# Editing a nanobody against ribosomal protein bL21

The target was the large ribosomal subunit protein bL21 from Granulibacter bethesdensis, and the binder was a nanobody of 126 residues. All structures and binding effects described here were predicted by computation, not measured.

Target sequence: MFAVIRTGGKQYRVTPNAVLKVEKLEAEPGSTITFTDVLAVGGEGNLTIGAPVVAGASVTATVIAQDRLDKIVVFKKRRRQNSRRKNGHRQHVTVLRVGDIVAA

Starting design: EVQLQASGGGLVQAGGSLRLSCAASGRTSRIIVMAWFRQAPGKEREFVTAIITADGFTSYTDSVKGRFTISRDNAKNTVYLEMNSLKPEDTAVYYCATALLGEVIYMDNGEDYNYWGQGTQVTVSS

Predicted starting complex, target first:
């Protein structure tokens, strides 16, 4: 079973236990988030497409990290030696582990 | 870049136990998932188990649940696979793998793993 969710202006195809990097969400590591912007649910030859969302469907996820994946170490000697300053800037991200997918 | 060194394989009788280890070195701070896969002769490589570095969540393929245990030593960036009640069908080369970055990591999909160890042979005789 899989779902397509929308968060932070992007769409993600997810399955249970997948690890997902999304635009930053306001939640503490260890907490559970429920996504209701489920655009599709499918698997085993079945596919339900939302118009725009699949009513009653949801995806839960556990927050496993916030803003940790890039560049924290860089501030030891900031500015002098790192990357291009233009498009190398960090994304603020939340790392999630997908839990249950509930089809409506 | 990450280097992985797997060890601990060998020959064991059915019902026996082995402990595999996989040490990660290099740029290990960005490792998100560490996993074991295995490949038997003439078969495709298959997922065995994985652990998420941040929260210790573990996942196992059904055929090894209750017999195999994955664990991790964060200080050493090393994962272990404790294999108990071994069966001849567990005979395979066991590979460790790590996944660092991406939009999505499916833990049981080998294509999502960025770095792979050389493998260690496990042979279970009847």
């Amino acid at each position: 079973m899989f779902a397509v969710i929308r968060t932070g202006g992007k769409q993600y195809r997810v399955t249970p236990n997948a690890v997902l990097k999304v635009e930053k969400l306001e939640a503490e590591p260890g907490s559970t988030i429920t996504f209701t912007d489920v655009l599709a649910v499918g698997g085993e030859g079945n596919l339900t497409i939302g118009a725009p969302v699949v009513a009653g469907a949801s995806v839960t996820a556990t927050v496993i990290a916030q803003d940790r994946l890039d560049k924290i170490v860089v501030f030891k000697k900031r500015r002098r030696q790192n990357s291009r300053r233009k498009n190398g800037h960090r994304q603020h991200v939340t790392v999630l582990r997908v839990g249950d997918i509930v089809a409506a | 870049e990450v280097q992985l060194q797997a060890s601990g394989g060998g020959l064991v009788q059915a019902g026996g136990s082995l402990r595999l280890s996989c040490a990660a070195s290099g740029r290990t701070s960005r490792i998100i998932v560490m996993a074991w896969f295995r490949q038997a002769p003439g078969k495709e490589r298959e997922f065995v188990t994985a652990i998420i570095t941040a929260d210790g969540f573990t996942s196992y393929t059904d055929s090894v649940k209750g017999r195999f245990t994955i664990s991790r030593d964060n200080a050493k960036n090393t994962v272990y696979l404790e294999m108990n009640s071994l069966k001849p069908e567990d005979t395979a080369v066991y590979y460790c793998a790590t996944a660092l970055l991406g939009e999505v990591i499916y833990m049981d999909n080998g294509e999502d793993y960025n770095y792979w160890g050389q493998g260690t042979q496990v042979t279970v005789s009847s």

Residues are numbered sequentially along each chain, not by an antibody scheme. Target residues are always labelled as such, and all others belong to the binder.

The starting design sat on the target's strands mainly through two loops. In CDR2, I52 rested against target V19 and R97, and F57 against target N17 and R97, while D55 touched target I64 and formed a salt bridge with target R97. In CDR3, E103 and I105 made backbone-to-backbone hydrogen bonds with target K21 and V19, respectively. Y106 hydrogen-bonded to the backbone of target R13 and lay against target T15 and A18, and M107 met target N17. Each mutant was built on the best design so far.

1. With V33I/I105M, predicted binding came out weaker than for the starting design. In CDR1, V33 had grazed target V19, whereas I33 found no steady partner. M105 kept the backbone bond to target V19. Elsewhere, I52 shifted from target V19 to I64, and E103 gained a salt bridge with target K10. Methionine favors an extended backbone less than isoleucine does, which may have mattered, but neither edit was tested alone. The pair was dropped.

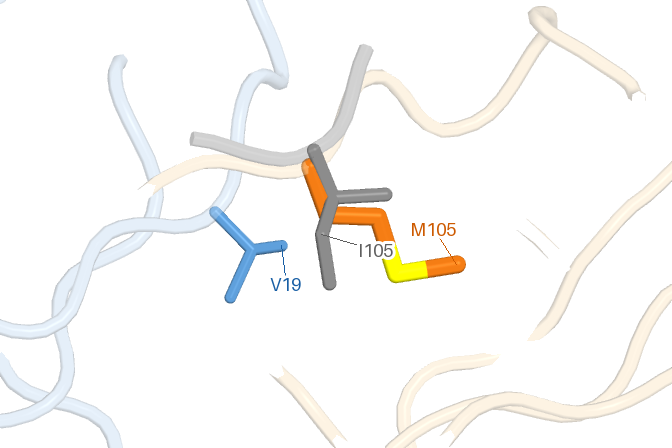
I105M beside target V19, with the old side chain in gray, the new one in orange and the target in blue. Throughout, dashed lines are the polar contacts of just the one model drawn; the description keeps to bonds found in a majority of the models.

2. With D55V/F57I in place, the binder was predicted to underperform the starting design by a wide margin. These edits removed the charge that paired with target R97 and the aromatic ring that lay against target N17 and R97. The mutant could not be placed reliably on the target, so the cost of either loss remained uncertain. Both edits were discarded.

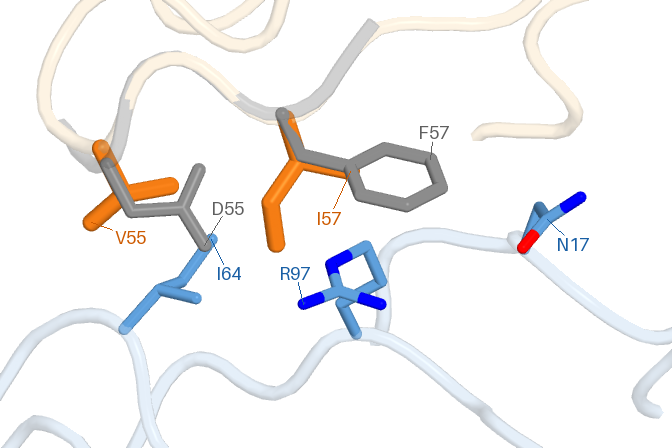
D55V/F57I laid onto the earlier design's pose, with target N17, I64 and R97.

3. V33I/I52T appeared to improve modelled binding over the starting design. The longer I33 settled against target V19, which valine had only brushed. The smaller T52 gave up its predecessor's packing against target V19 and R97, and A54 came into contact with target I64. Since I33 had made no steady contact in the first mutant, shrinking residue 52 may have given it room. This pair was carried forward.

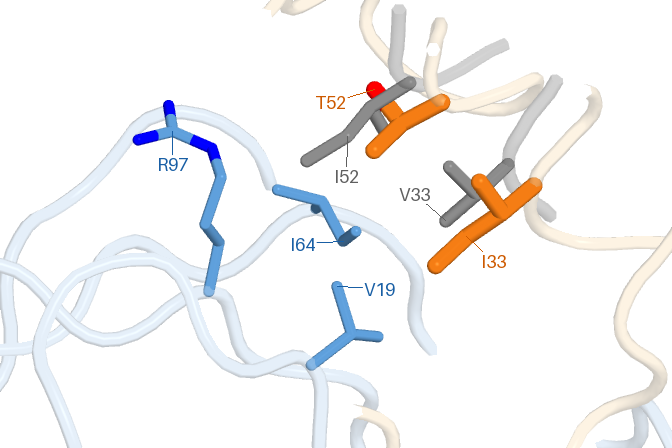
V33I/I52T with target V19, I64 and R97.

4. As a result of V104W, predicted affinity decreased sharply from that of the best design so far. V104 had lightly touched target Y12, R13, A18, V19 and L20, and the mutant had no dependable pose. Light contacts need not mean spare room: tryptophan was probably too bulky for a position between two residues bonded to the target's backbone. Valine stayed.

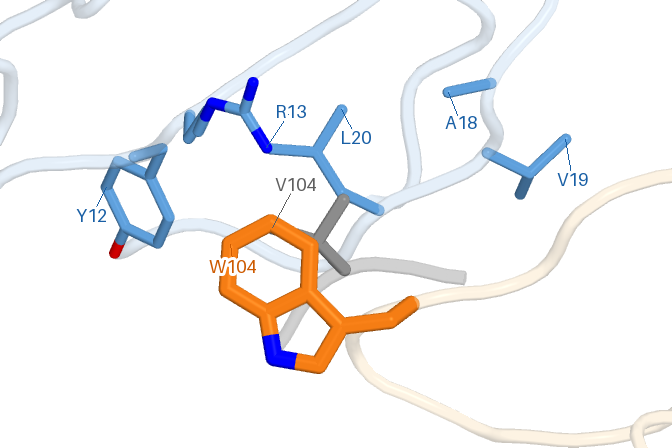
V104W among target Y12, R13, A18, V19 and L20.

5. With L101P, computed binding came out about equal to that of the best design so far. In CDR3, L101 had leaned on target K21, L69 and V95, while proline kept only target L69. Proline restricts backbone motion, so a stiffer loop may have offset the lost packing, though the contacts alone did not explain the tie. The edit was not adopted.

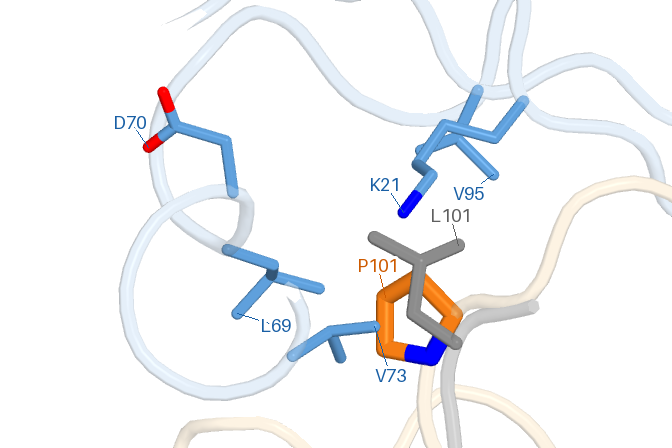
L101P with target K21, L69, D70, V73 and V95.

6. With E103Q/V104L in place, the binder underperformed the best design so far in the predictions. Q103 kept the backbone pairing with target K21 and added a hydrogen bond to that residue's backbone, but lost the packing E103 had by then made against target Y12. L104 made only glancing contacts despite its size, and A54 left target I64. Lost charge or added bulk could have been responsible, and neither edit was kept.

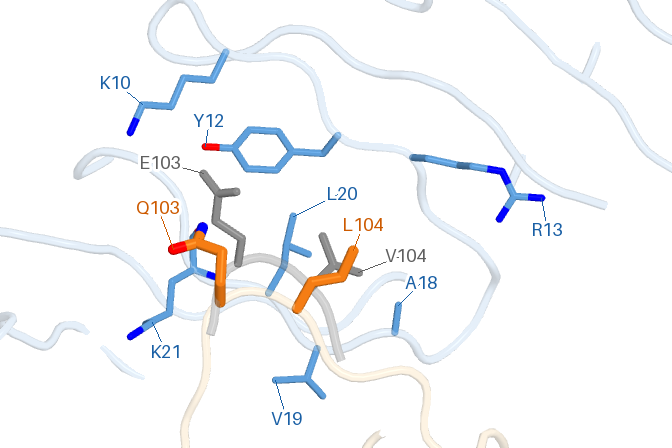
E103Q/V104L with target K10, Y12, R13 and A18 through K21.

7. R30K appeared to have essentially no effect on predicted binding. In CDR1, R30 had only skimmed target L69 and D70, and K30 made no lasting contact. Exchanging one positive side chain for another at the rim of the interface presumably changed little, and the best design so far retained arginine.

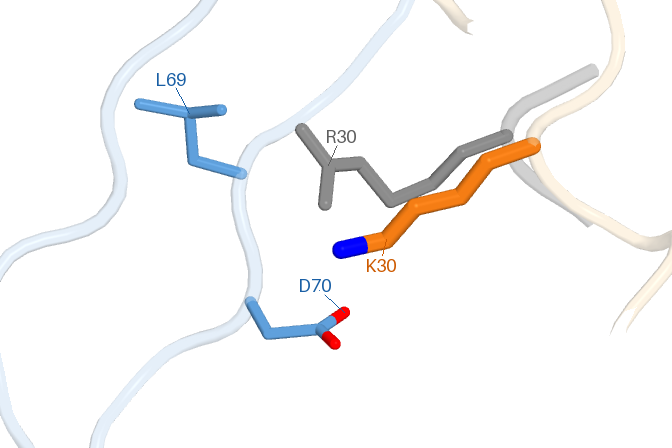
R30K near target L69 and D70.

8. As a result of D55L/S59N, predicted affinity increased over the best design so far. L55 gave up the salt bridge with target R97 but stayed against target I64, a hydrophobic partner suited to leucine. Where S59 had lacked a steady contact, N59 touched and hydrogen-bonded to target N17. F57 moved from target N17 onto target T62 and I64. Exposed salt bridges often contribute little because water competes for the charges, so the new contacts plausibly outweighed that loss. Both edits were carried forward.

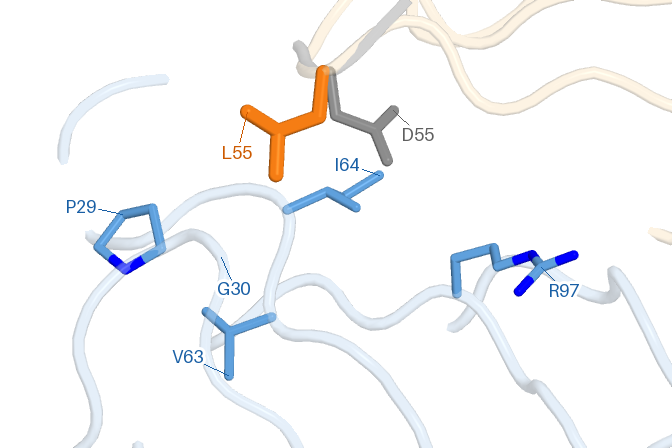
D55L with target P29, G30, V63, I64 and R97.

9. With I33V/L55D, modelled binding came out far weaker than for the best design so far. V33 again only brushed target V19. D55 recovered its salt bridge with target R97, which M107 now also touched, but F57 slid from target T62 and I64 back to N17, and N59 lost its hydrogen bond. This suggested that the hydrophobic arrangement, together with the N59 bond, was worth more than the salt bridge. I33 and L55 stayed.

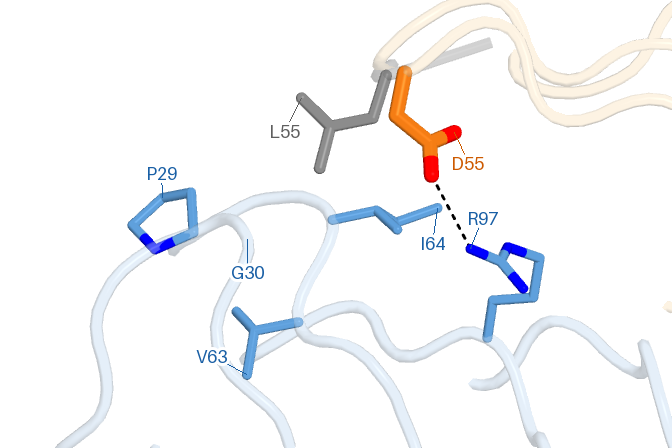
L55D with target P29, G30, V63, I64 and R97.

10. With S29H/L55N in place, the binder was predicted to fall far short of the best design so far. S29 had made no steady contact, whereas L55 had rested on target I64. No trustworthy pose emerged for the mutant. Placing a polar amide against that hydrophobic residue seemed the likelier cause, although an effect of histidine could not be excluded. The pair was dropped.

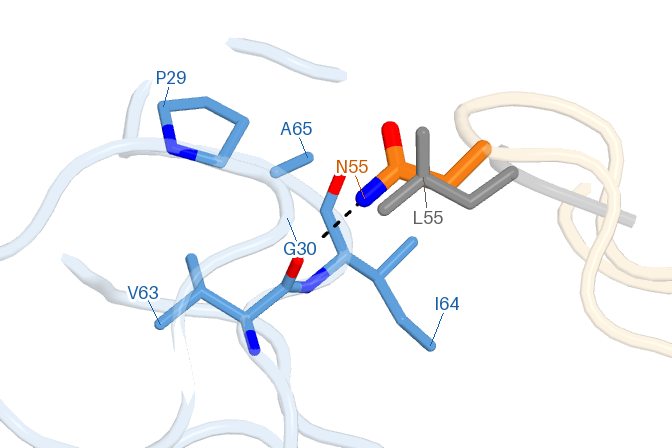
L55N with target P29, G30, V63, I64 and A65.

11. G102R appeared to improve predicted binding over the best design so far. Like glycine, arginine only grazed target K21, but nearby V104 now packed against target L20. The new side chain's own contacts therefore did not explain the gain. Replacing a flexible glycine may have steadied CDR3 in a shape that seated V104 more closely. The edit was carried forward.

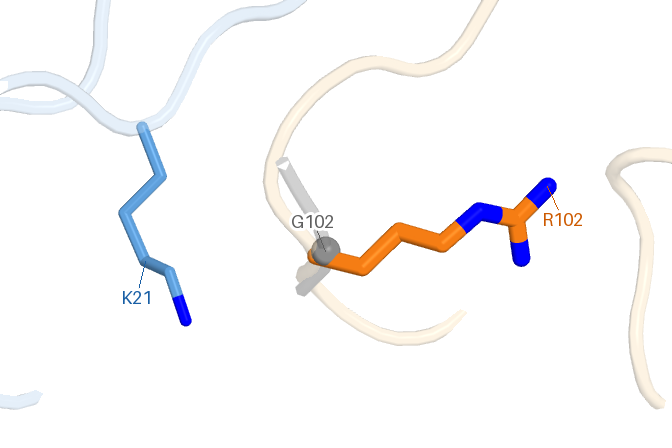
G102R beside target K21.

12. As a result of N59T/E103Y, computed affinity fell far below that of the best design so far. N59 had hydrogen-bonded to target N17. E103, besides its backbone bond to target K21, had formed a salt bridge with target K10 and lain against target Y12. Threonine may have been too short, and tyrosine was bulky and uncharged, but the mutant's placement was too uncertain to show what happened. Neither edit was kept.

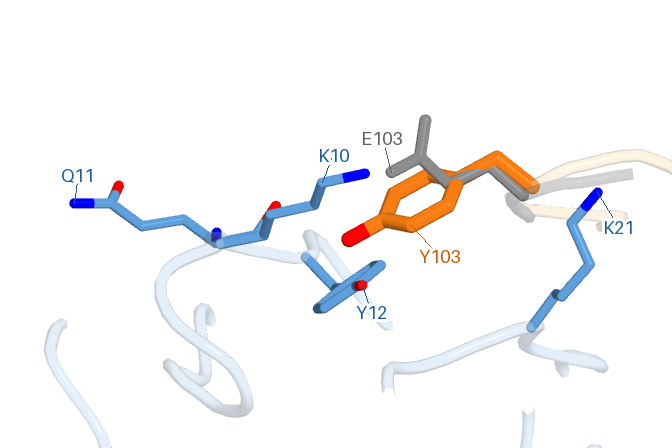
E103Y laid onto the earlier design's pose, with target K10, Q11, Y12 and K21.

13. With T58S/I105V, predicted binding came out level with the best design so far. T58 had lightly touched target N17 and R97, and serine brushed only the former. V105 preserved the backbone bond to target V19, although Y106 lost its packing against target R13. Valine, beta-branched like isoleucine, probably supported the same extended backbone. The edits were not adopted.

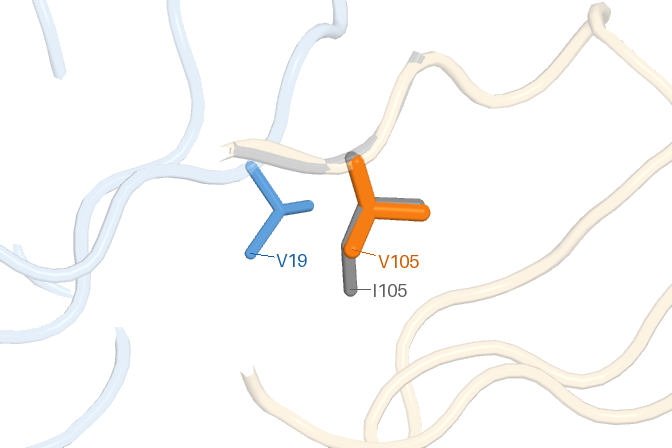
I105V beside target V19.

14. With S29T in place, the binder roughly matched the best design so far in modelled binding. Neither serine nor threonine held a steady contact with the target from this CDR1 position, so the extra methyl group apparently had nothing to act on. Serine was retained.

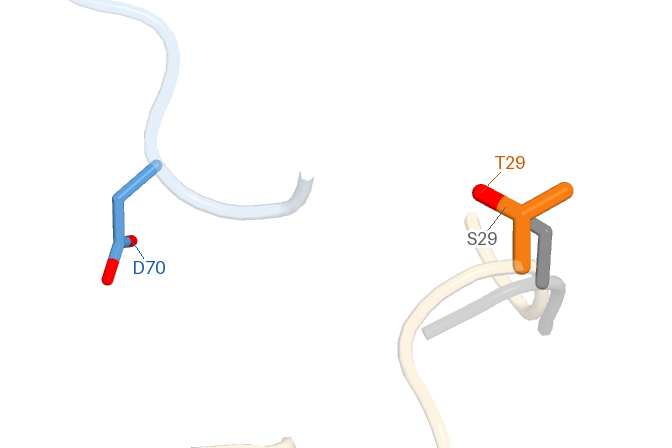
S29T with target D70.

15. E103D appeared to leave predicted binding about where it stood for the best design so far. The shorter aspartate kept the backbone bond to target K21 and switched its salt bridge from target K10 to K21. It no longer lay against target Y12, and Y106 stopped packing against target R13. With two target lysines nearby, either acid could evidently find a partner, which may have offset those losses. Glutamate stayed.

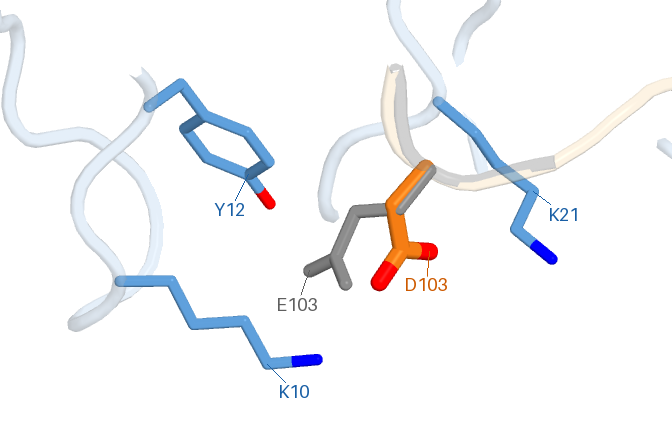
E103D with target K10, Y12 and K21.

16. As a result of A54S/I105K, expected affinity dropped steeply from that of the best design so far. A54 had sat against target I64, and I105 had paired with the backbone of target V19. The mutant could not be positioned with confidence. Serine added polarity at a hydrophobic contact, while lysine removed beta-branching and brought positive charge toward an already basic surface. Either could have hurt, and both were discarded.

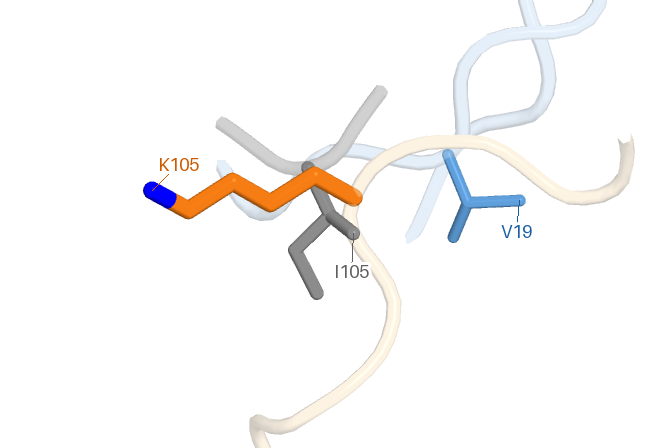
I105K beside target V19.

17. With Y106R, predicted binding came out much weaker than for the best design so far. Tyrosine had hydrogen-bonded to the backbone of target R13 and spread across target R13, V14, T15 and A18. Arginine lost those contacts and put its positive charge near that of target R13. Lost packing, the missing bond and repulsion probably all contributed, and tyrosine was kept.

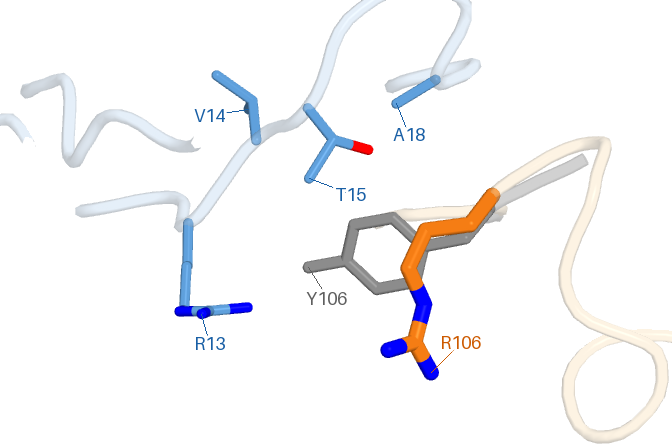
Y106R with target R13, V14, T15 and A18.

18. With I33V/L101Q in place, the binder was predicted to underperform the best design so far by a large margin, and no reliable pose was found. I33 had packed against target V19, and L101 against target K21, L69 and V95. Proline had been tolerated at 101, so any harm from glutamine more likely reflected polarity or flexibility than lost packing alone. I33V had also featured in an earlier large loss, but was never isolated. Both edits were dropped.

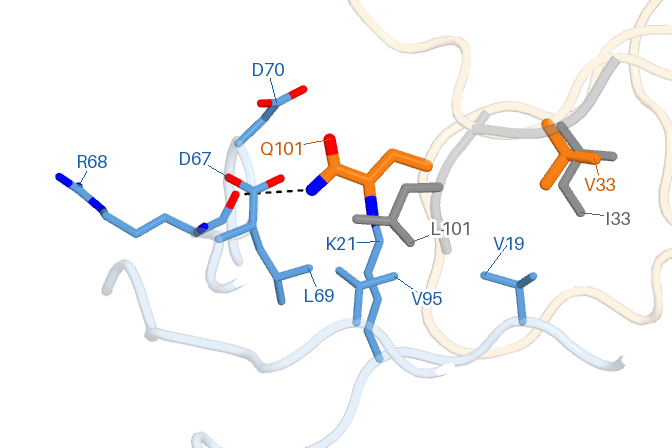
I33V/L101Q with target V19, K21, D67 through D70 and V95.

The best design overall was mutant 11, which carried V33I/I52T/D55L/S59N/G102R. It was predicted to bind far better than the starting design, with a confidently modelled interface.

Final design: EVQLQASGGGLVQAGGSLRLSCAASGRTSRIIIMAWFRQAPGKEREFVTAITTALGFTNYTDSVKGRFTISRDNAKNTVYLEMNSLKPEDTAVYYCATALLREVIYMDNGEDYNYWGQGTQVTVSS

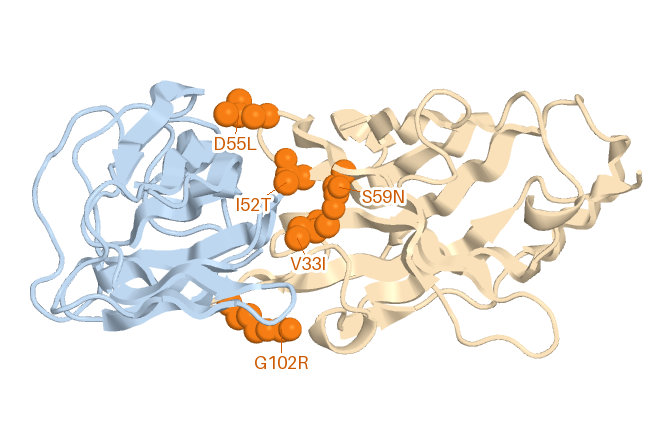
The whole final complex, with the target in pale blue, the binder in pale orange and side chains that differ from the start as orange spheres.

For this target, the predictions favored a largely hydrophobic cluster around target I64, formed by I32, T52, A54, L55 and F57, with the F57 ring also reaching target T62 and R97. They favored isoleucine at 33 against target V19 when paired with the smaller threonine at 52, and leucine at 55 together with an asparagine at 59 that hydrogen-bonded to target N17.

In CDR3, they favored backbone pairing from 103 and 105 to target K21 and V19, with an acidic side chain at 103, a compact valine at 104 and a beta-branched hydrophobic residue at 105. Leucine or proline served at 101, arginine was preferred to glycine at 102, and tyrosine at 106 covered the surface around target R13. Conservative edits at 29, 30 and 58 made little difference.

The clearest things to avoid, each shown by a single edit, were great bulk at 104 and arginine at 106. Paired edits argued more tentatively against polar residues at 54, 55 and 101, against lysine or methionine at 105, and against giving up the ring at 57 or the negative charge at 103.